Biochemist: How does a binder cover a greasy patch ringed by charges of both signs? That is the problem at this site on the FAD assembly factor SdhE from Alphaproteobacteria.

The target sequence is MALNKRRKRLQFRCWHRGSREADLLLGLFADKYLADMNISDLEDLENISDCDDQDIWDWVTGATPIPVEISHTMVSNLRSICTNISRK

The starting minibinder, of 65 residues, is SPVAARRRELEREKVRELVGFRRKKIARGKSPETAENFAQLNSNLIDIHIEDLLDELEEALEAAQ

Structure prediction before any mutation:
Amino acid sequence: MALNKRRKRLQFRCWHRGSREADLLLGLFADKYLADMNISDLEDLENISDCDDQDIWDWVTGATPIPVEISHTMVSNLRSICTNISRK
Amino acid sequence: SPVAARRRELEREKVRELVGFRRKKIARGKSPETAENFAQLNSNLIDIHIEDLLDELEEALEAAQ
């Protein structure tokens, strides 16, 4: 699959989770960072996007531990957009 | 102004969304304190989205001049 199609598919999936809060978390993150991700980061975000929205939220908020198969760095990056209030 | 009117509309929608969000988390077993902590994080995301939407409106209005 072409890399541009892979990115577009992932961006669509991030915005179409079925819950508003997950749409915003993943969709806003993808809008900001997805175009510049290397392939390893793309794979990490895809693996997270395949998980249930409640699990993703619980990891990002720290309510539950992050499974070993899920990139801890990518979860931390997701958390940063909801803890860093920008005034730009 | 149209931007100020849109902001007020989006802020009212935000309040309703956060009430629903807290209720959903409590219904799924989170304590009220945890639900409120989650709501603050969701509020930050909503604020980012509101500012993005208002920036787009401002740009559209400037382009129409």

Structural biologist: Every structure and outcome here is a computed prediction, with no binding measurements behind it. At the start, the binder's second helix lies across the target's Leu24, Leu25, Leu28 and Trp57, while its first helix and loop meet the target's charged Arg20, Glu21 and Asp58.

Biochemist: The binder's Phe38, in the second helix, rests against the target's Thr61 and Ala63. Is lysine in place of Phe38 favourable or unfavourable for binding?

Structural biologist: Strongly unfavourable, in the prediction. The mutant cannot be placed reliably on the target, so I can only infer that the starting design depends on that ring's packing.

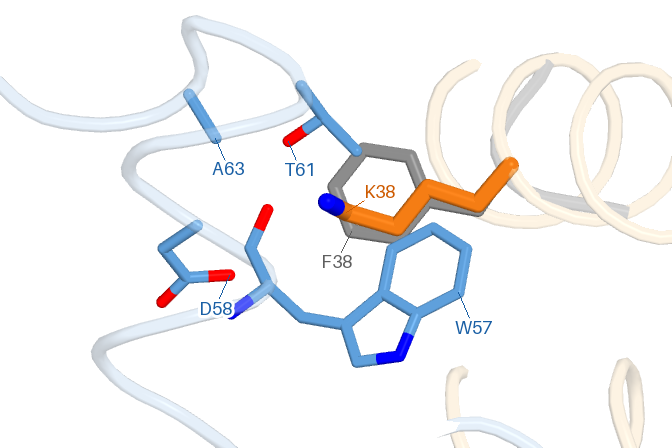
Lysine in place of Phe38, overlaid on the earlier pose, with the old side chain gray, the new one orange, and target Trp57, Asp58, Thr61 and Ala63 blue. Dashes in these pictures mark polar contacts in a single prediction; the text goes by what most predictions agree on, which may be fewer bonds.

Biochemist: Lys30, in the binder's loop, forms a salt bridge with the target's Asp58. How does tyrosine in its place affect the bound state?

Structural biologist: The modelled bound state is stabilised, and this mutant becomes the current lead. Tyr30 hydrogen-bonds to the target's Gln54 and Asp58. A hydroxyl can both donate and accept, which may suit this polar edge.

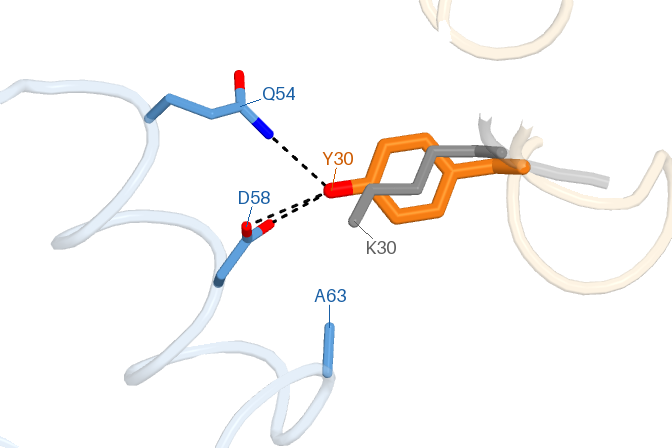
Tyrosine in place of Lys30, with target Gln54, Asp58 and Ala63.

Biochemist: Asn42, in the second helix, touches the target's Trp57. If the binder carried phenylalanine there, would binding get stronger?

Structural biologist: Yes, it is predicted to, and Phe42 joins Tyr30 in the current lead. The ring lies against the target's Arg20 and Glu21, probably covering the nonpolar stems of those charged side chains.

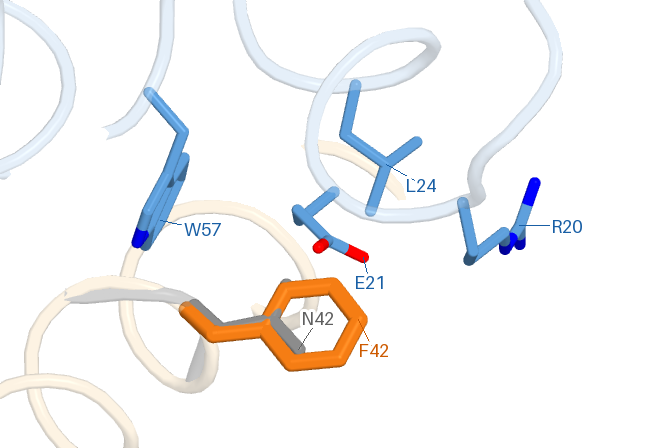
Phenylalanine in place of Asn42, with target Arg20, Glu21, Leu24 and Trp57.

Biochemist: Further along that helix, Leu45 nestles among the target's Leu24, Leu25, Leu28, Trp57 and Cys82. Tighter or looser with phenylalanine in its place?

Structural biologist: Much looser, as computed. The ring keeps those neighbours and adds the target's Ile81, but binder Leu41 leaves target Thr61, and binder Asn44 loses its hydrogen bond to the Cys82 backbone. Accommodating the ring seems to disturb the surrounding fit.

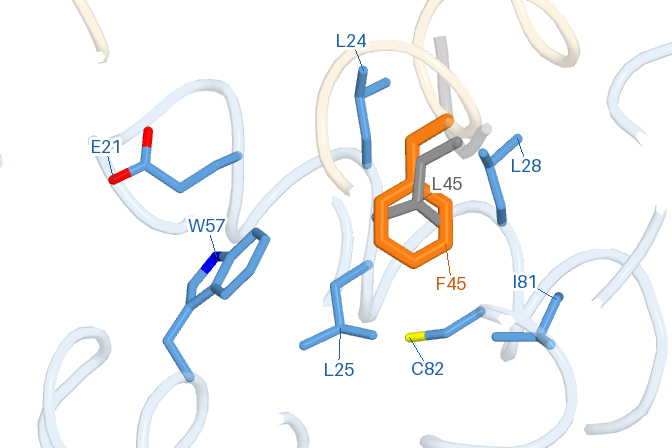
Phenylalanine in place of Leu45, with target Leu24, Leu25, Leu28, Trp57, Ile81 and Cys82.

Biochemist: Would tyrosine in place of Leu45, in that same hydrophobic pocket, be a gain or a loss?

Structural biologist: Neither is predicted, so leucine stays. Tyr45 hydrogen-bonds to the backbone of the target's Leu78, and binder Phe38 and Leu41 gain contacts with target Asp58 and Val60, respectively. That may offset losing the Asn44 hydrogen bond and the contact between binder Phe42 and target Arg20.

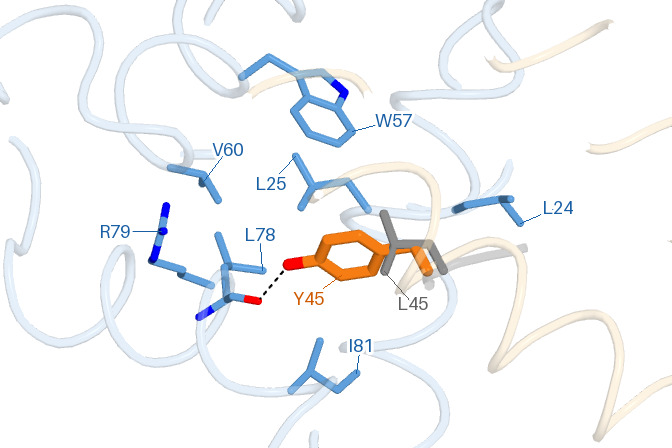
Tyrosine in place of Leu45, with target Leu24, Leu25, Trp57, Val60 and Leu78.

Biochemist: In the current lead, Tyr30 hydrogen-bonds to the target's Asp58. Does arginine in its place tighten or loosen the modelled complex?

Structural biologist: Neither; predicted binding is about the same, and tyrosine stays. Arg30 makes a salt bridge with Asp58, apparently an even trade.

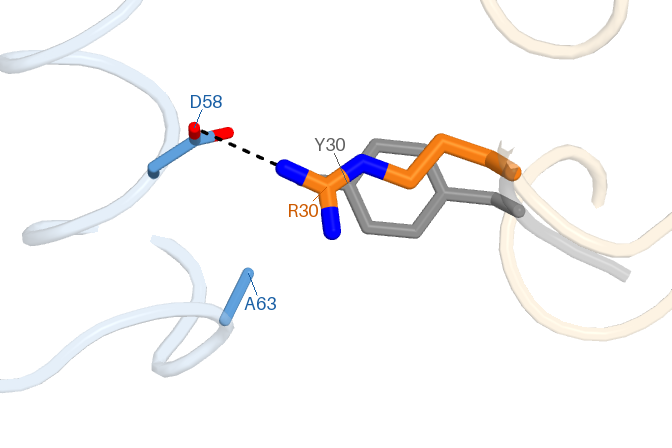
Arginine in place of Tyr30, with target Asp58 and Ala63.

Biochemist: Phe21, in the binder's first helix, leans on the target's Glu21 and Trp57. Is arginine in place of Phe21 favourable or unfavourable?

Structural biologist: Highly unfavourable, by prediction. The arginine finds no lasting partner and the binder shifts, bringing its Ile26 against target Glu21 and its Arg22 against the like-charged target Arg20. Binder Glu17 and Lys24 lose their salt bridges, and binder Arg28 its hydrogen bond to target Gln54. The ring probably helps position this helix.

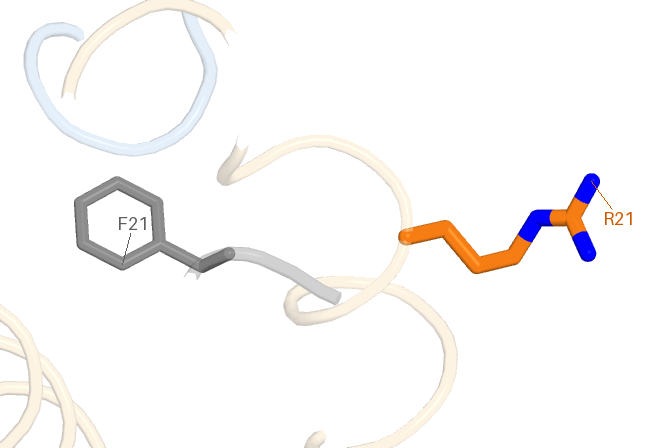
Arginine in place of Phe21, with the earlier binder overlaid on the mutant's pose.

Biochemist: What does tryptophan in place of Leu45, amid the target's leucines, Trp57 and Cys82, do to the bound state?

Structural biologist: It is greatly destabilised in the model, and no dependable arrangement emerges. The double ring is probably too bulky for the pocket.

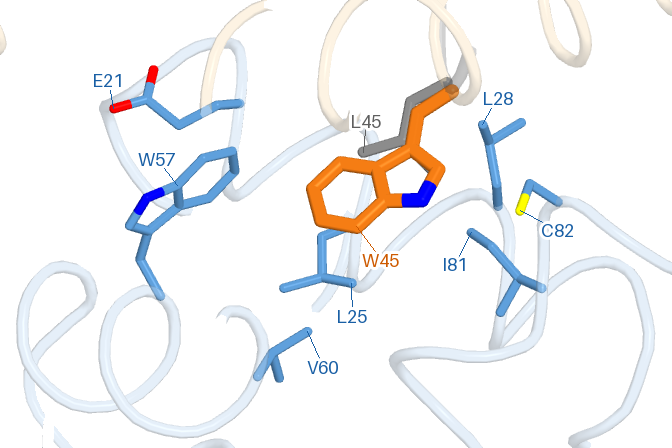
Tryptophan in place of Leu45, with target Leu25, Leu28, Trp57, Ile81 and Cys82.

Biochemist: With histidine in place of Tyr30, the hydrogen-bond partner of target Asp58, would binding get stronger?

Structural biologist: No, it is expected to stay about the same. His30 has no persistent contact with the target, which suggests that the current lead relies little on this loop position.

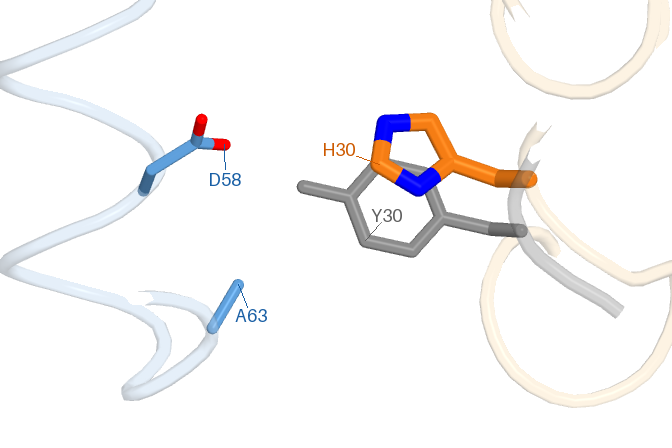
Histidine in place of Tyr30, with target Asp58 and Ala63.

Biochemist: His49, in the binder's second helix, covers the target's Leu24 and Leu28. Tighter or looser with serine in its place?

Structural biologist: Looser, the prediction says. Ser49 only grazes those leucines and the target's Arg20, and is probably too short to replace the ring's packing.

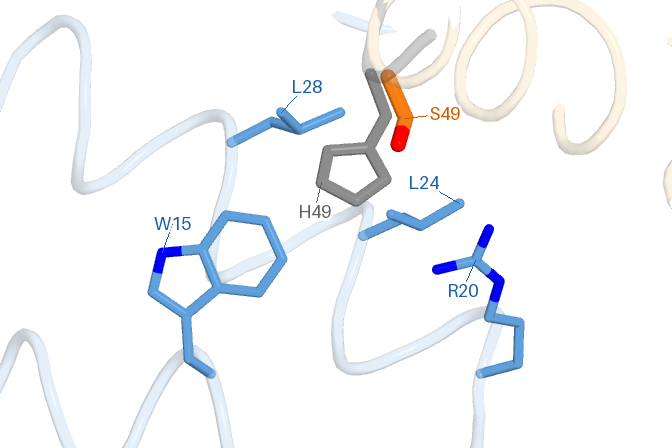
Serine in place of His49, with target Trp15, Arg20, Leu24 and Leu28.

Biochemist: Phe38 still meets the target's Thr61 and Ala63. In the current lead, would lysine in its place be a gain or a loss?

Structural biologist: Neither one, as modelled, so phenylalanine stays. Lys38 lies along the target's Trp57 and Thr61, hydrogen-bonds to Thr61 and pairs with target Asp58, while binder Lys24 loses its salt bridge. With Tyr30 and Phe42 both present, the binder may be secure enough to tolerate a substitution that was costly before.

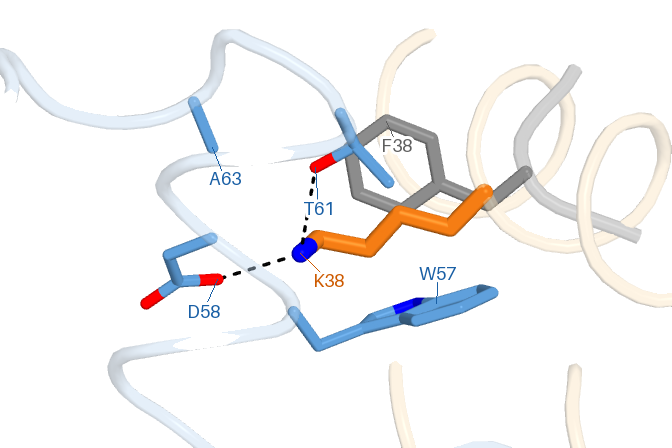
Lysine in place of Phe38, with target Trp57, Asp58, Thr61 and Ala63.

Biochemist: The binder's Phe42 sits against the target's Arg20 and Glu21. Is aspartate in its place favourable or unfavourable?

Structural biologist: Very unfavourable for predicted binding. Asp42 puts a negative charge beside Glu21, so repulsion probably compounds the loss of the ring. Binder Phe21 gains contact with Arg20, but the Lys24 salt bridge breaks and binder Phe38 leaves target Ala63.

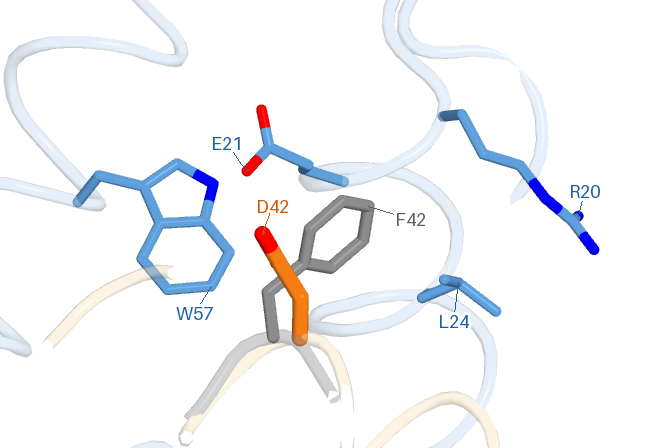
Aspartate in place of Phe42, with target Arg20, Glu21, Leu24 and Trp57.

Biochemist: How would you characterise the bound state with tryptophan in place of Phe42, against that same charged pair?

Structural biologist: Severely destabilised, in the computation. Trp42 keeps both contacts and also reaches the target's Leu24 and Trp57, so the contacts do not explain the result.

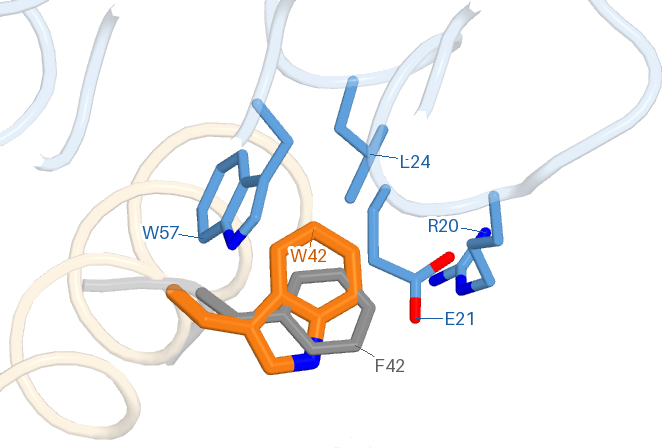
Tryptophan in place of Phe42, with target Arg20, Glu21, Leu24 and Trp57.

Biochemist: If the binder carried glutamate in place of Phe42, next to target Arg20 and Glu21, would binding strengthen?

Structural biologist: No, it is predicted to weaken sharply. The binder's placement becomes uncertain, so repulsion from Glu21 is only a plausible guess.

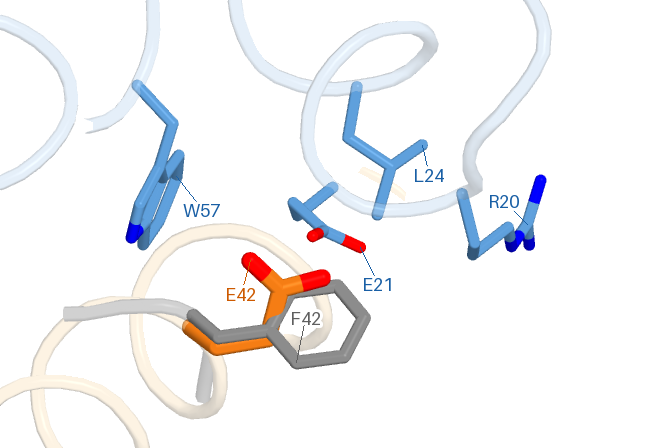
Glutamate in place of Phe42, overlaid on the earlier pose, with target Arg20, Glu21, Leu24 and Trp57.

Biochemist: Tighter or looser with glutamine in place of Phe42, beside those same residues?

Structural biologist: Far looser, as modelled. Gln42 touches target Glu21 but not Arg20, and binder Phe38 loses target Ala63. Glutamine is uncharged, so repulsion cannot be the whole story here; phenylalanine's shape and nonpolar face seem to matter.

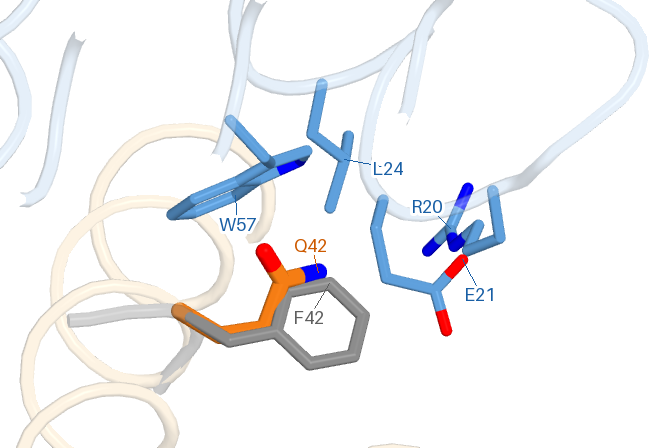
Glutamine in place of Phe42, with target Arg20, Glu21, Leu24 and Trp57.

Biochemist: Would restoring lysine in place of Tyr30, which hydrogen-bonds to target Asp58, be a gain or a loss?

Structural biologist: Neither, by prediction, and tyrosine is retained. Lys30 merely brushes Asp58, and binder Arg28 loses its hydrogen bond to target Gln54. Tyrosine's earlier advantage is not apparent here, perhaps because Phe42 now supports the interface.

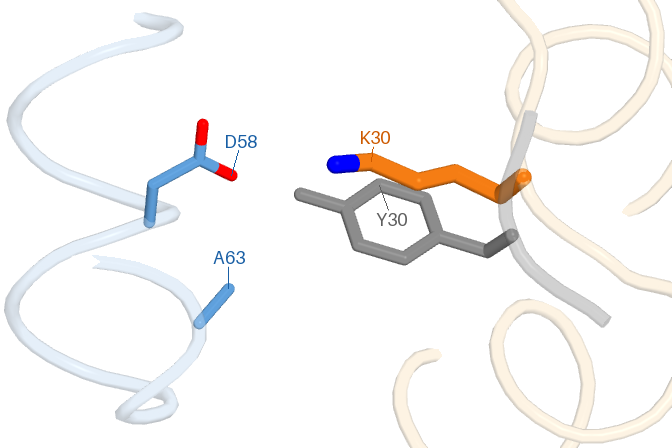
Lysine in place of Tyr30, with target Asp58 and Ala63.

Biochemist: Lys25, in the binder's first helix, makes only glancing contact with the target's Glu21 and Trp57. Does tyrosine in its place tighten or loosen the complex?

Structural biologist: It tightens the modelled complex, and this mutant becomes the current lead. Tyr25 fits against the target's Glu21, Gln54 and Trp57 and hydrogen-bonds to the first two. A ring with a polar tip probably suits this boundary between greasy and polar surface.

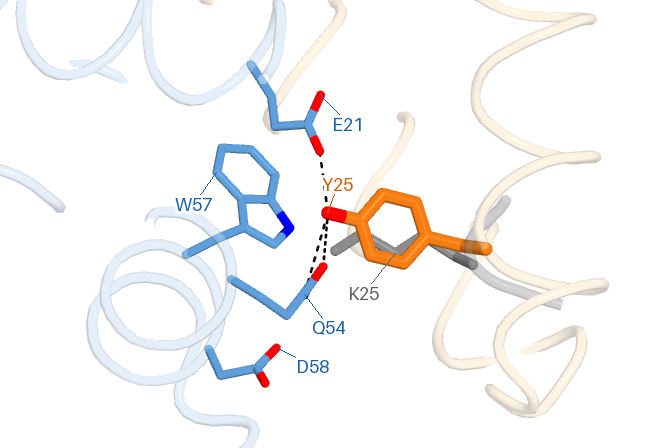
Tyrosine in place of Lys25, with target Glu21, Gln54, Trp57 and Asp58.

Biochemist: The binder's Phe21 still contacts the target's Glu21 and Trp57. Is aspartate in its place favourable or unfavourable?

Structural biologist: Strongly unfavourable, the model predicts. Asp21 holds no stable contact, and binder Tyr25 loses target Gln54 and Trp57, although binder Tyr30 settles against target Asp58. The phenylalanine again appears to support its neighbours.

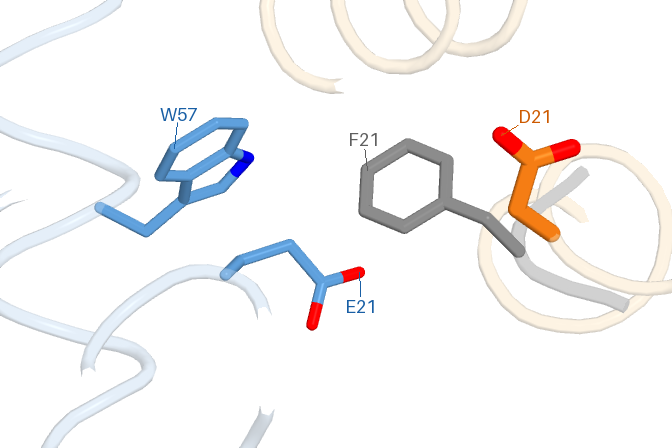
Aspartate in place of Phe21, with target Glu21 and Trp57.

Biochemist: Which design comes out best overall?

Structural biologist: The one with tyrosine in place of both Lys25 and Lys30, and phenylalanine in place of Asn42. It is predicted to bind far better than the start, with a confidently modelled interface.

Its sequence is SPVAARRRELEREKVRELVGFRRKYIARGYSPETAENFAQLFSNLIDIHIEDLLDELEEALEAAQ

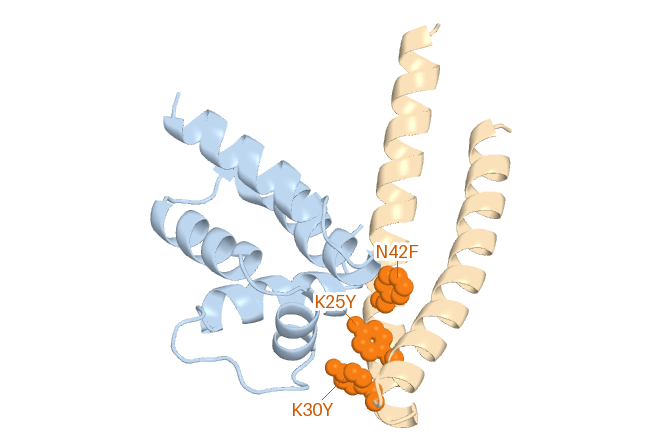
The whole final complex, with the target pale blue, the binder pale orange, and the side chains that differ from the start as orange spheres.

Biochemist: So what does this target want from a binder?

Structural biologist: The predictions favour a closely fitted nonpolar core: binder Leu45 in the pocket by the target's leucines, Phe21 against target Glu21 and Trp57, Phe42 over target Arg20 and Glu21, and His49 over target Leu24 and Leu28. At the rim, they favour binder Tyr25, which combines packing with hydrogen bonds. The binder's Glu17 and Lys24 supply salt bridges, though no mutant tests them directly. Position 30 is tolerant once Phe42 is present, and position 38 accepts lysine only in the improved background.

They argue against arginine or aspartate at binder position 21, acids or glutamine at 42, and serine at 49. Nor do they reward bulk alone: tryptophan at 42 or 45 and phenylalanine at 45 all cost heavily in predicted binding, and tyrosine at 45, even with its backbone hydrogen bond, only matches leucine.